# Designing a minibinder against a DUF1249 protein

The target is a DUF1249 domain-containing protein from Plasticicumulans.

Target sequence: MKPWLAACHVRGLDVRPGSFAGLMDSYERNYMQLRRLVPAMPPAATSWVSSAAGALDVHMTVRERFRFTSELDLTYRFIDGGQRCWDEPGLRVRIYHDARQAEVMVARLRHWPVFELETELVEQQLRLRSHVNRFLARWLGYCLYQGHGSWRPAAVQNS

Starting binder: MARRPRYRIESVREGDSGSIVVRIRPRPSPEDDPEVDRRSIPDILIFNDAESVEAARRWLRRIRNPEAREALRLAIEIAEERLRR

Predicted complex (target, then binder):
Amino acid sequence: MKPWLAACHVRGLDVRPGSFAGLMDSYERNYMQLRRLVPAMPPAATSWVSSAAGALDVHMTVRERFRFTSELDLTYRFIDGGQRCWDEPGLRVRIYHDARQAEVMVARLRHWPVFELETELVEQQLRLRSHVNRFLARWLGYCLYQGHGSWRPAAVQNS
Amino acid sequence: MARRPRYRIESVREGDSGSIVVRIRPRPSPEDDPEVDRRSIPDILIFNDAESVEAARRWLRRIRNPEAREALRLAIEIAEERLRR
């Protein structure tokens, strides 16, 4: 198991559905960690990289930036076969600045089964949302522990 | 006087365990204006107990976007009414 995945691992089906109140508490914790990782929100449609010694680079894209909310993509980026890459954990996070909350909208883990968040089963929605937001909390903590938070613009290939 | 709200409650459904699921969606705009905050609140609120309602009220007290605040207030009101039964 890769070190970052081991550090961020959230056990799958042993996570019980909690209450929405517990889920909203995790949104608040994620917001606080995101404020540390991204203290100044860059403009929309920009891409950034954070580097830390001995750590994988973290890639950020600011997808949308509105008066009260922002949406970010946050991920490591991997190359497979020299010419391909994939993003993992491929997190899309919505930040509600006025409410001081942040939630995961999309998560892409290469070997994780994808469940539809639009399922009619409330227990499944609470379980999935709790799982991904706990993963975000651990991953943000891991990034901060490694010293991430200094962002440079993503390089343009071949000027 | 009243104009159409920027956010609307799309649906209210009861889940398998008696929870109340409220979906909120922004109304379409004729133009995508970057000053219009279409995403000020979650798309889905799941009220599975009284603590969930109280947590949403804490969120409501923090919200500065007036139209999102009104949509959340209405969602909470609907959920409280349904959970009393």

All structures and binding effects described here are computed predictions, not laboratory measurements.

## Isoleucine 41 to leucine and isoleucine 46 to leucine

What happens when a loop residue and a third-strand residue of the binder change only their branching?

Prediction: The pair is expected to be deleterious. Leu41 remains peripheral, and Leu46 keeps the contacts with target Phe20 and Leu126. Elsewhere, binder Glu51 settles against target Ala21, while binder Trp59 loses target Tyr27. Altered packing may be responsible, but neither mutation can be singled out.

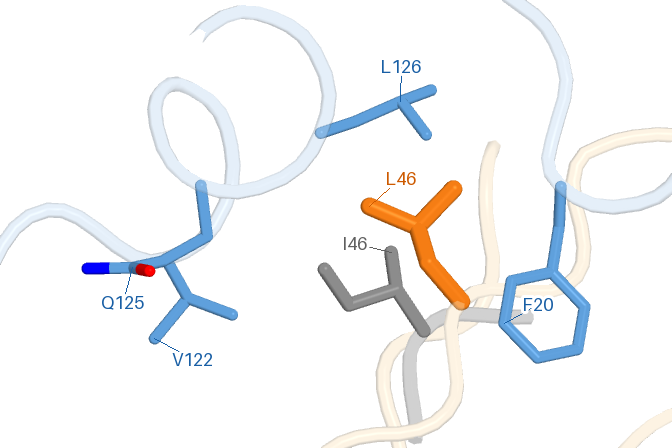
Isoleucine 46 to leucine, with the old side chain gray, the new one orange, and target Phe20, Val122, Gln125 and Leu126 blue. In every panel, a dashed line is a polar contact in that particular model; the discussion ignores those that don't recur across predictions.

## Aspartate 16 to phenylalanine and glutamate 51 to arginine

How does the binder respond to replacing acidic residues in a loop and its first helix?

Prediction: This mutant is predicted to be harmful. Phe16 removes a charge close to the similarly negative target Glu123 but finds no lasting partner. Arg51, like the glutamate, only grazes target Ala21. These contacts do not explain the decline.

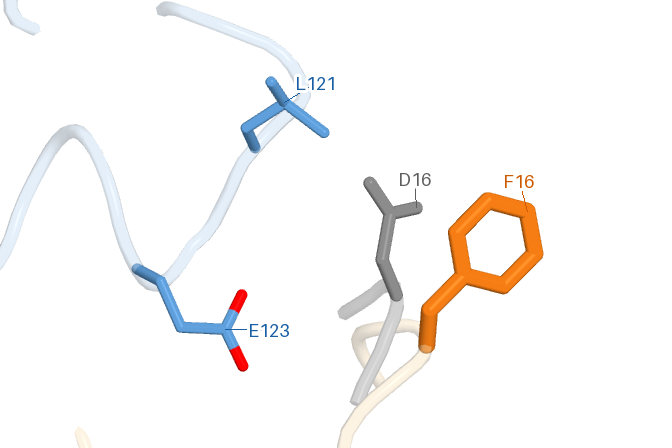
Aspartate 16 to phenylalanine, with target Leu121 and Glu123.

## Leucine 45 to lysine

What does a positive charge do at this position in the binder's third strand?

Prediction: It is predicted to be strongly deleterious. Leu45 rests against target Phe20, whereas the mutant cannot be placed reliably on the target. A charged side chain probably makes a poor partner for this hydrophobic patch.

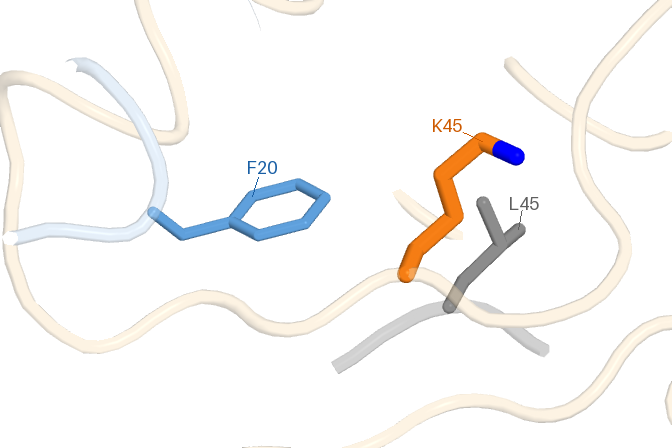
Leucine 45 to lysine, with target Phe20.

## Proline 42 to glycine and glutamate 51 to aspartate

What follows from loosening a binder loop while shortening an acidic helix residue?

Prediction: The computed effect is harmful. Pro42 lightly touches target Tyr96 and Glu103, while Gly42 skims target Glu103, Val104 and Met105. Binder position 51 stays marginal, and binder Trp59 loses target Tyr27. Greater flexibility or aspartate's weaker helix preference could contribute.

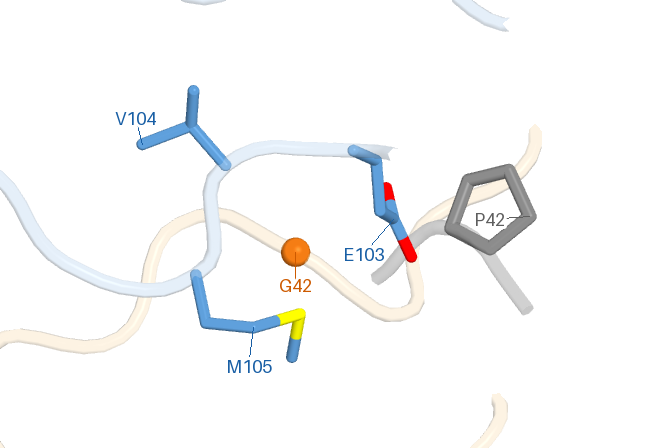
Proline 42 to glycine, with the old binder overlaid on the new pose beside target Glu103, Val104 and Met105.

## Alanine 55 to isoleucine and asparagine 65 to glycine

How does the binder fare with a bulkier helix residue and a loop side chain removed?

Prediction: Together, they are predicted to be deleterious. Ile55 retains alanine's contacts with target Ala21 and Met24, but Gly65 gives up close packing on target Phe68 and a backbone hydrogen bond to target Asp98. Binder Leu45 and Asn48 also lose interactions with target Phe20, and new packing elsewhere apparently fails to compensate.

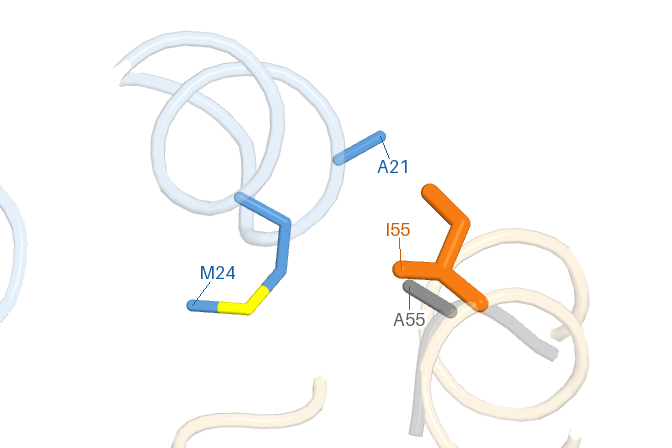
Alanine 55 to isoleucine, with target Ala21 and Met24.

## Isoleucine 41 to alanine and serine 52 to valine

What comes of trimming a binder loop residue and making a helix residue hydrophobic?

Prediction: The combination is expected to be very harmful. Originally, Ile41 brushes target Arg94 and Tyr96, and Ser52 brushes target Ser19, Phe20 and Ala21. The mutant has no dependable bound arrangement, so the cause is unclear, though valine might crowd the target backbone.

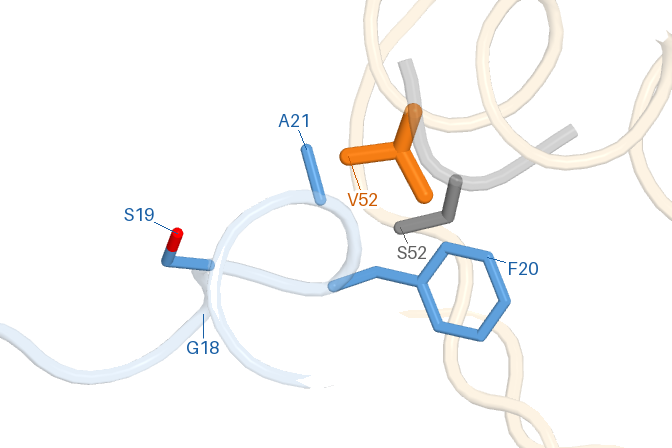
Serine 52 to valine, with target Gly18, Ser19, Phe20 and Ala21.

## Arginine 23 to lysine

What is the effect of exchanging basic residues in the binder's second strand?

Prediction: The mutation is predicted to be neutral and is not kept. Arg23 only just reaches target Glu118 and Gln125, and Lys23 makes no persistent contact, suggesting there is little to lose.

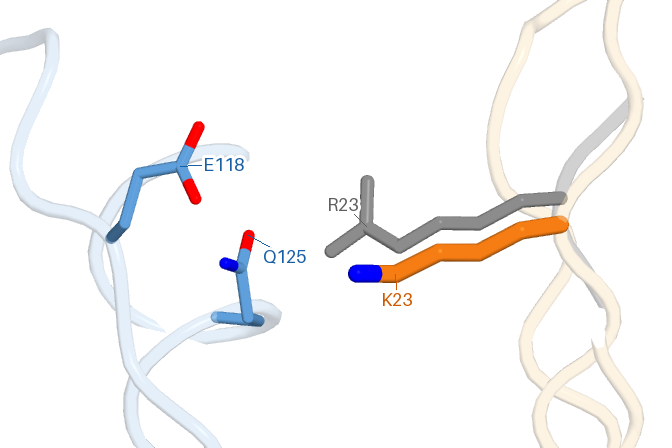
Arginine 23 to lysine, with target Glu118 and Gln125.

## Asparagine 48 to arginine

What happens when a compact amide in a binder loop becomes long and charged?

Prediction: The modelled effect is strongly deleterious. Arg48 still meets target Ser19 and bonds to the target Gly18 backbone, but loses asparagine's hydrogen bond to the target Phe20 backbone. Binder Ile46 also comes away from that phenylalanine. The shorter side chain appears to fit this spot better.

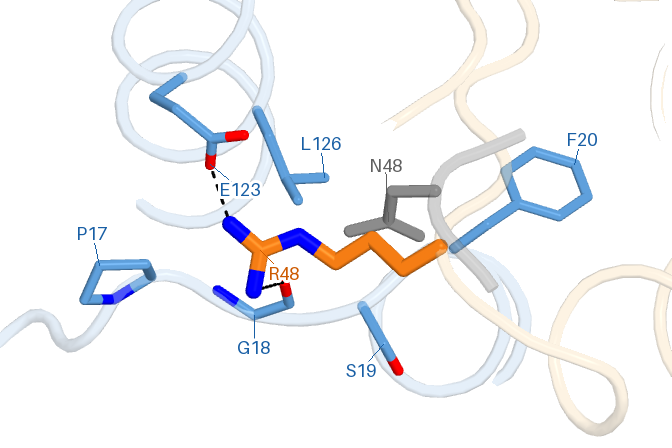
Asparagine 48 to arginine, with target residues including Gly18, Ser19 and Phe20.

## Arginine 39 to lysine

What is the effect of exchanging basic residues in this binder loop?

Prediction: The mutation is predicted to be beneficial, and this mutant replaces the starting design as the current lead. Lys39 preserves the salt bridges to target Glu64 and Glu71 and still lies against the positive target Arg94. It adds packing with both glutamates and target Phe66, plus a backbone hydrogen bond to target Thr69. Lysine's smaller tip probably nestles in more easily while supplying the same charge.

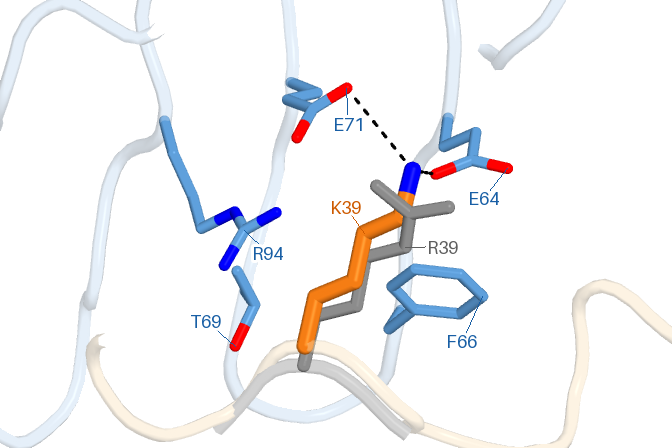
Arginine 39 to lysine, with target Glu64, Phe66, Thr69, Glu71 and Arg94.

## Isoleucine 41 to leucine and serine 52 to aspartate

How does the current lead respond to a rebranched loop residue and a new acid in its helix?

Prediction: The pair is expected to be helpful, and both mutations carry forward. Asp52 keeps serine's packing on target Phe20 in the current lead and adds hydrogen bonds to the backbone of target Phe20 and Ala21. Binder Asn48 loses its contacts in that region. Carboxylates suit the exposed backbone NH groups at the start of a helix, which may explain the gain. Leu41 still only grazes target Arg94 and Tyr96, but its contribution cannot be separated.

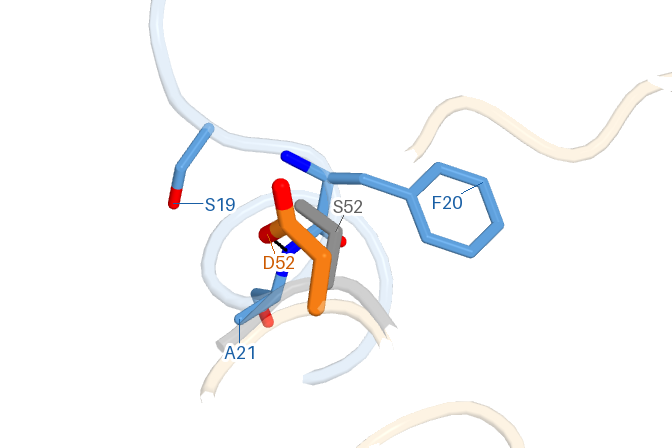
Serine 52 to aspartate, with target Ser19, Phe20 and Ala21.

## Isoleucine 44 to methionine and phenylalanine 47 to leucine

What follows from reshaping these hydrophobic residues in the binder's third strand?

Prediction: This mutant is predicted to be beneficial and becomes the current lead. Met44 keeps isoleucine's contact with target Arg129 and also reaches target Gln125. Leu47 meets target Phe20, whereas Phe47 has no consistent target partner. Binder Pro42 loses target Tyr96, and binder Ile46 loses target Phe20. The new side chains may fit better overall, with either or both responsible.

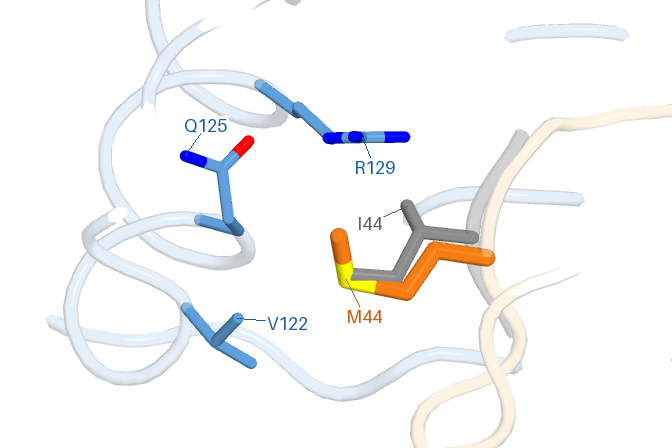
Isoleucine 44 to methionine, with target Val122, Gln125 and Arg129.

## Serine 40 to asparagine and aspartate 52 to histidine

What do larger polar residues do at these loop and helix positions of the binder?

Prediction: They are expected to be very harmful. No reliable complex emerges. In the current lead, Ser40 skims the surface around target Phe68 and Tyr96, while Asp52 bonds to the target backbone. Losing that carboxylate is a plausible cause, though Asn40 could also matter.

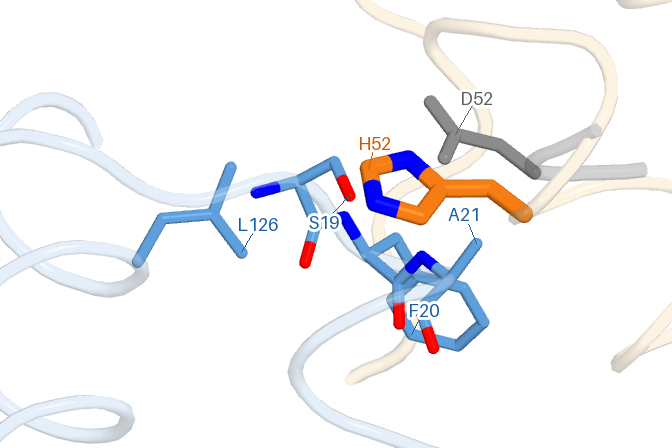
Aspartate 52 to histidine, with the mutant overlaid on the earlier design's pose beside target Ser19, Phe20, Ala21 and Leu126.

## Glutamate 51 to phenylalanine

How does an aromatic ring fare at this position in the binder's helix?

Prediction: It is predicted to be strongly deleterious. Glu51 sits against target Ala21 in the current lead, but Phe51 hardly reaches it. The rigid ring may fit poorly, although this small contact change does not fully explain so large an effect.

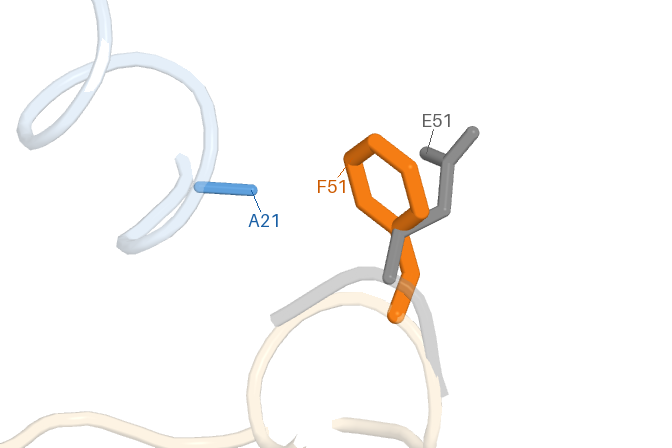
Glutamate 51 to phenylalanine, with target Ala21.

## Aspartate 37 to phenylalanine and lysine 39 to tryptophan

What happens when charged residues in a binder loop become aromatic?

Prediction: The computed effect is harmful. Asp37 lies against target Phe66 and Phe68 and hydrogen bonds to target Thr69 and the target Phe68 backbone, but Phe37 keeps none of this. Trp39 contacts target Phe66, Thr69 and Arg94, yet forfeits the salt bridges to target Glu64 and Glu71. Aromatic bulk seems an inadequate substitute for this polar network.

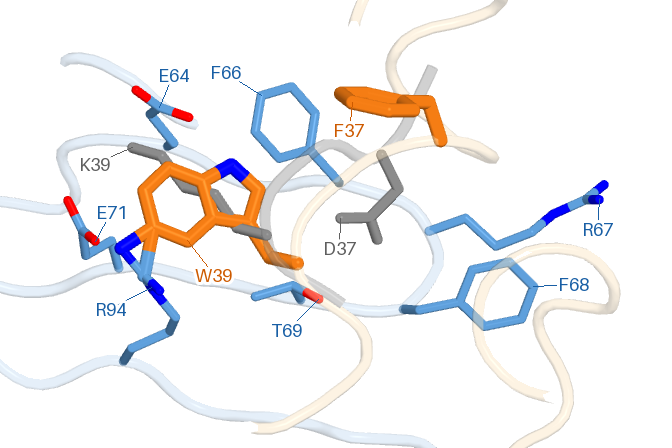
Lysine 39 to tryptophan and aspartate 37 to phenylalanine, with target residues including Glu64, Phe66, Phe68, Thr69, Glu71 and Arg94.

## Glutamate 51 to isoleucine

What does a branched hydrophobic residue do here in the binder's helix?

Prediction: It is expected to be very harmful. Glutamate's packing on target Ala21 dwindles to a light touch, and binder Ala55 loses target Met24. Together with the phenylalanine result, this suggests that glutamate's flexibility or charge matters more than hydrophobicity.

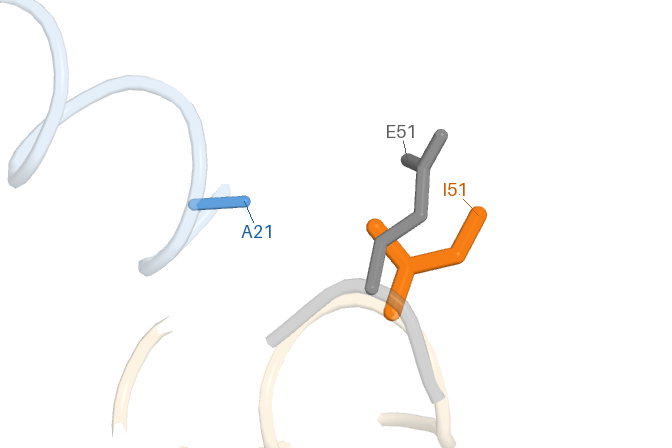
Glutamate 51 to isoleucine, with target Ala21.

## Arginine 64 to asparagine

What comes of making this binder loop residue shorter and uncharged?

Prediction: The mutation is predicted to be harmless, with no clear gain, and is not kept. Asn64 preserves the packing on target Phe68 and Asp98 and the backbone hydrogen bond to the latter. Binder Ile63 gains contacts with target Asp98 and Ala99. Backbone placement may matter more here than charge.

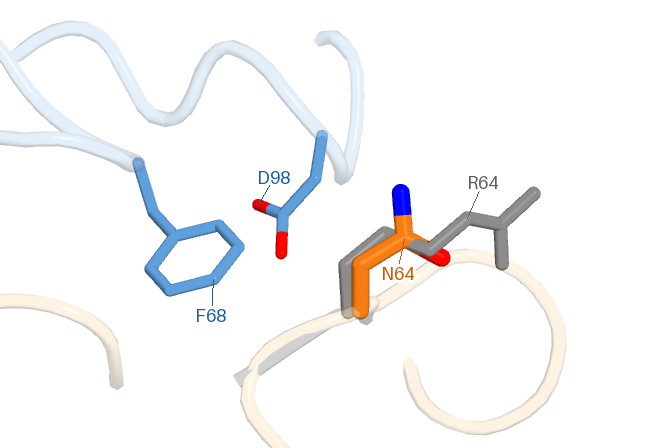
Arginine 64 to asparagine, with target Phe68 and Asp98.

## What this target wants from a binder

The best design overall: MARRPRYRIESVREGDSGSIVVRIRPRPSPEDDPEVDRKSLPDMLILNDAEDVEAARRWLRRIRNPEAREALRLAIEIAEERLRR

It carries Lys39, Leu41, Met44, Leu47 and Asp52, and is predicted to be far better than the start, with a confidently modelled interface.

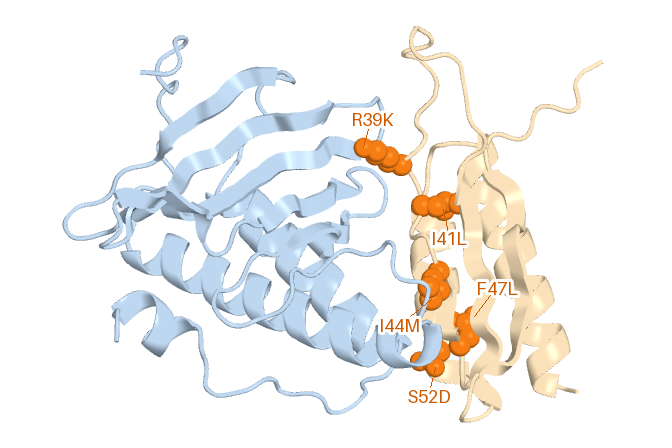
The final complex, with the target pale blue, the binder pale orange and side chains that differ from the start as orange spheres.

The predictions favor hydrophobic binder residues at positions 44 to 47, facing target Phe20, Gln125, Leu126 and Arg129. Nearby, they favor glutamate at binder position 51 and apparently a short hydrogen bond acceptor, aspartate, at 52. In the binder loop, lysine at 39 suits target Glu64 and Glu71, while binder Asp37 bonds to target Thr69. Binder Trp59 spreads across target Met24, Tyr27 and Tyr96, and binder Arg62 pairs with target Glu28, though neither position is tested.

The predictions argue against lysine at binder position 45, arginine at 48 and bulky hydrophobic residues at 51. Less certainly, because the evidence comes from paired mutations, they also discourage valine or histidine at 52 and aromatic residues at 37 and 39.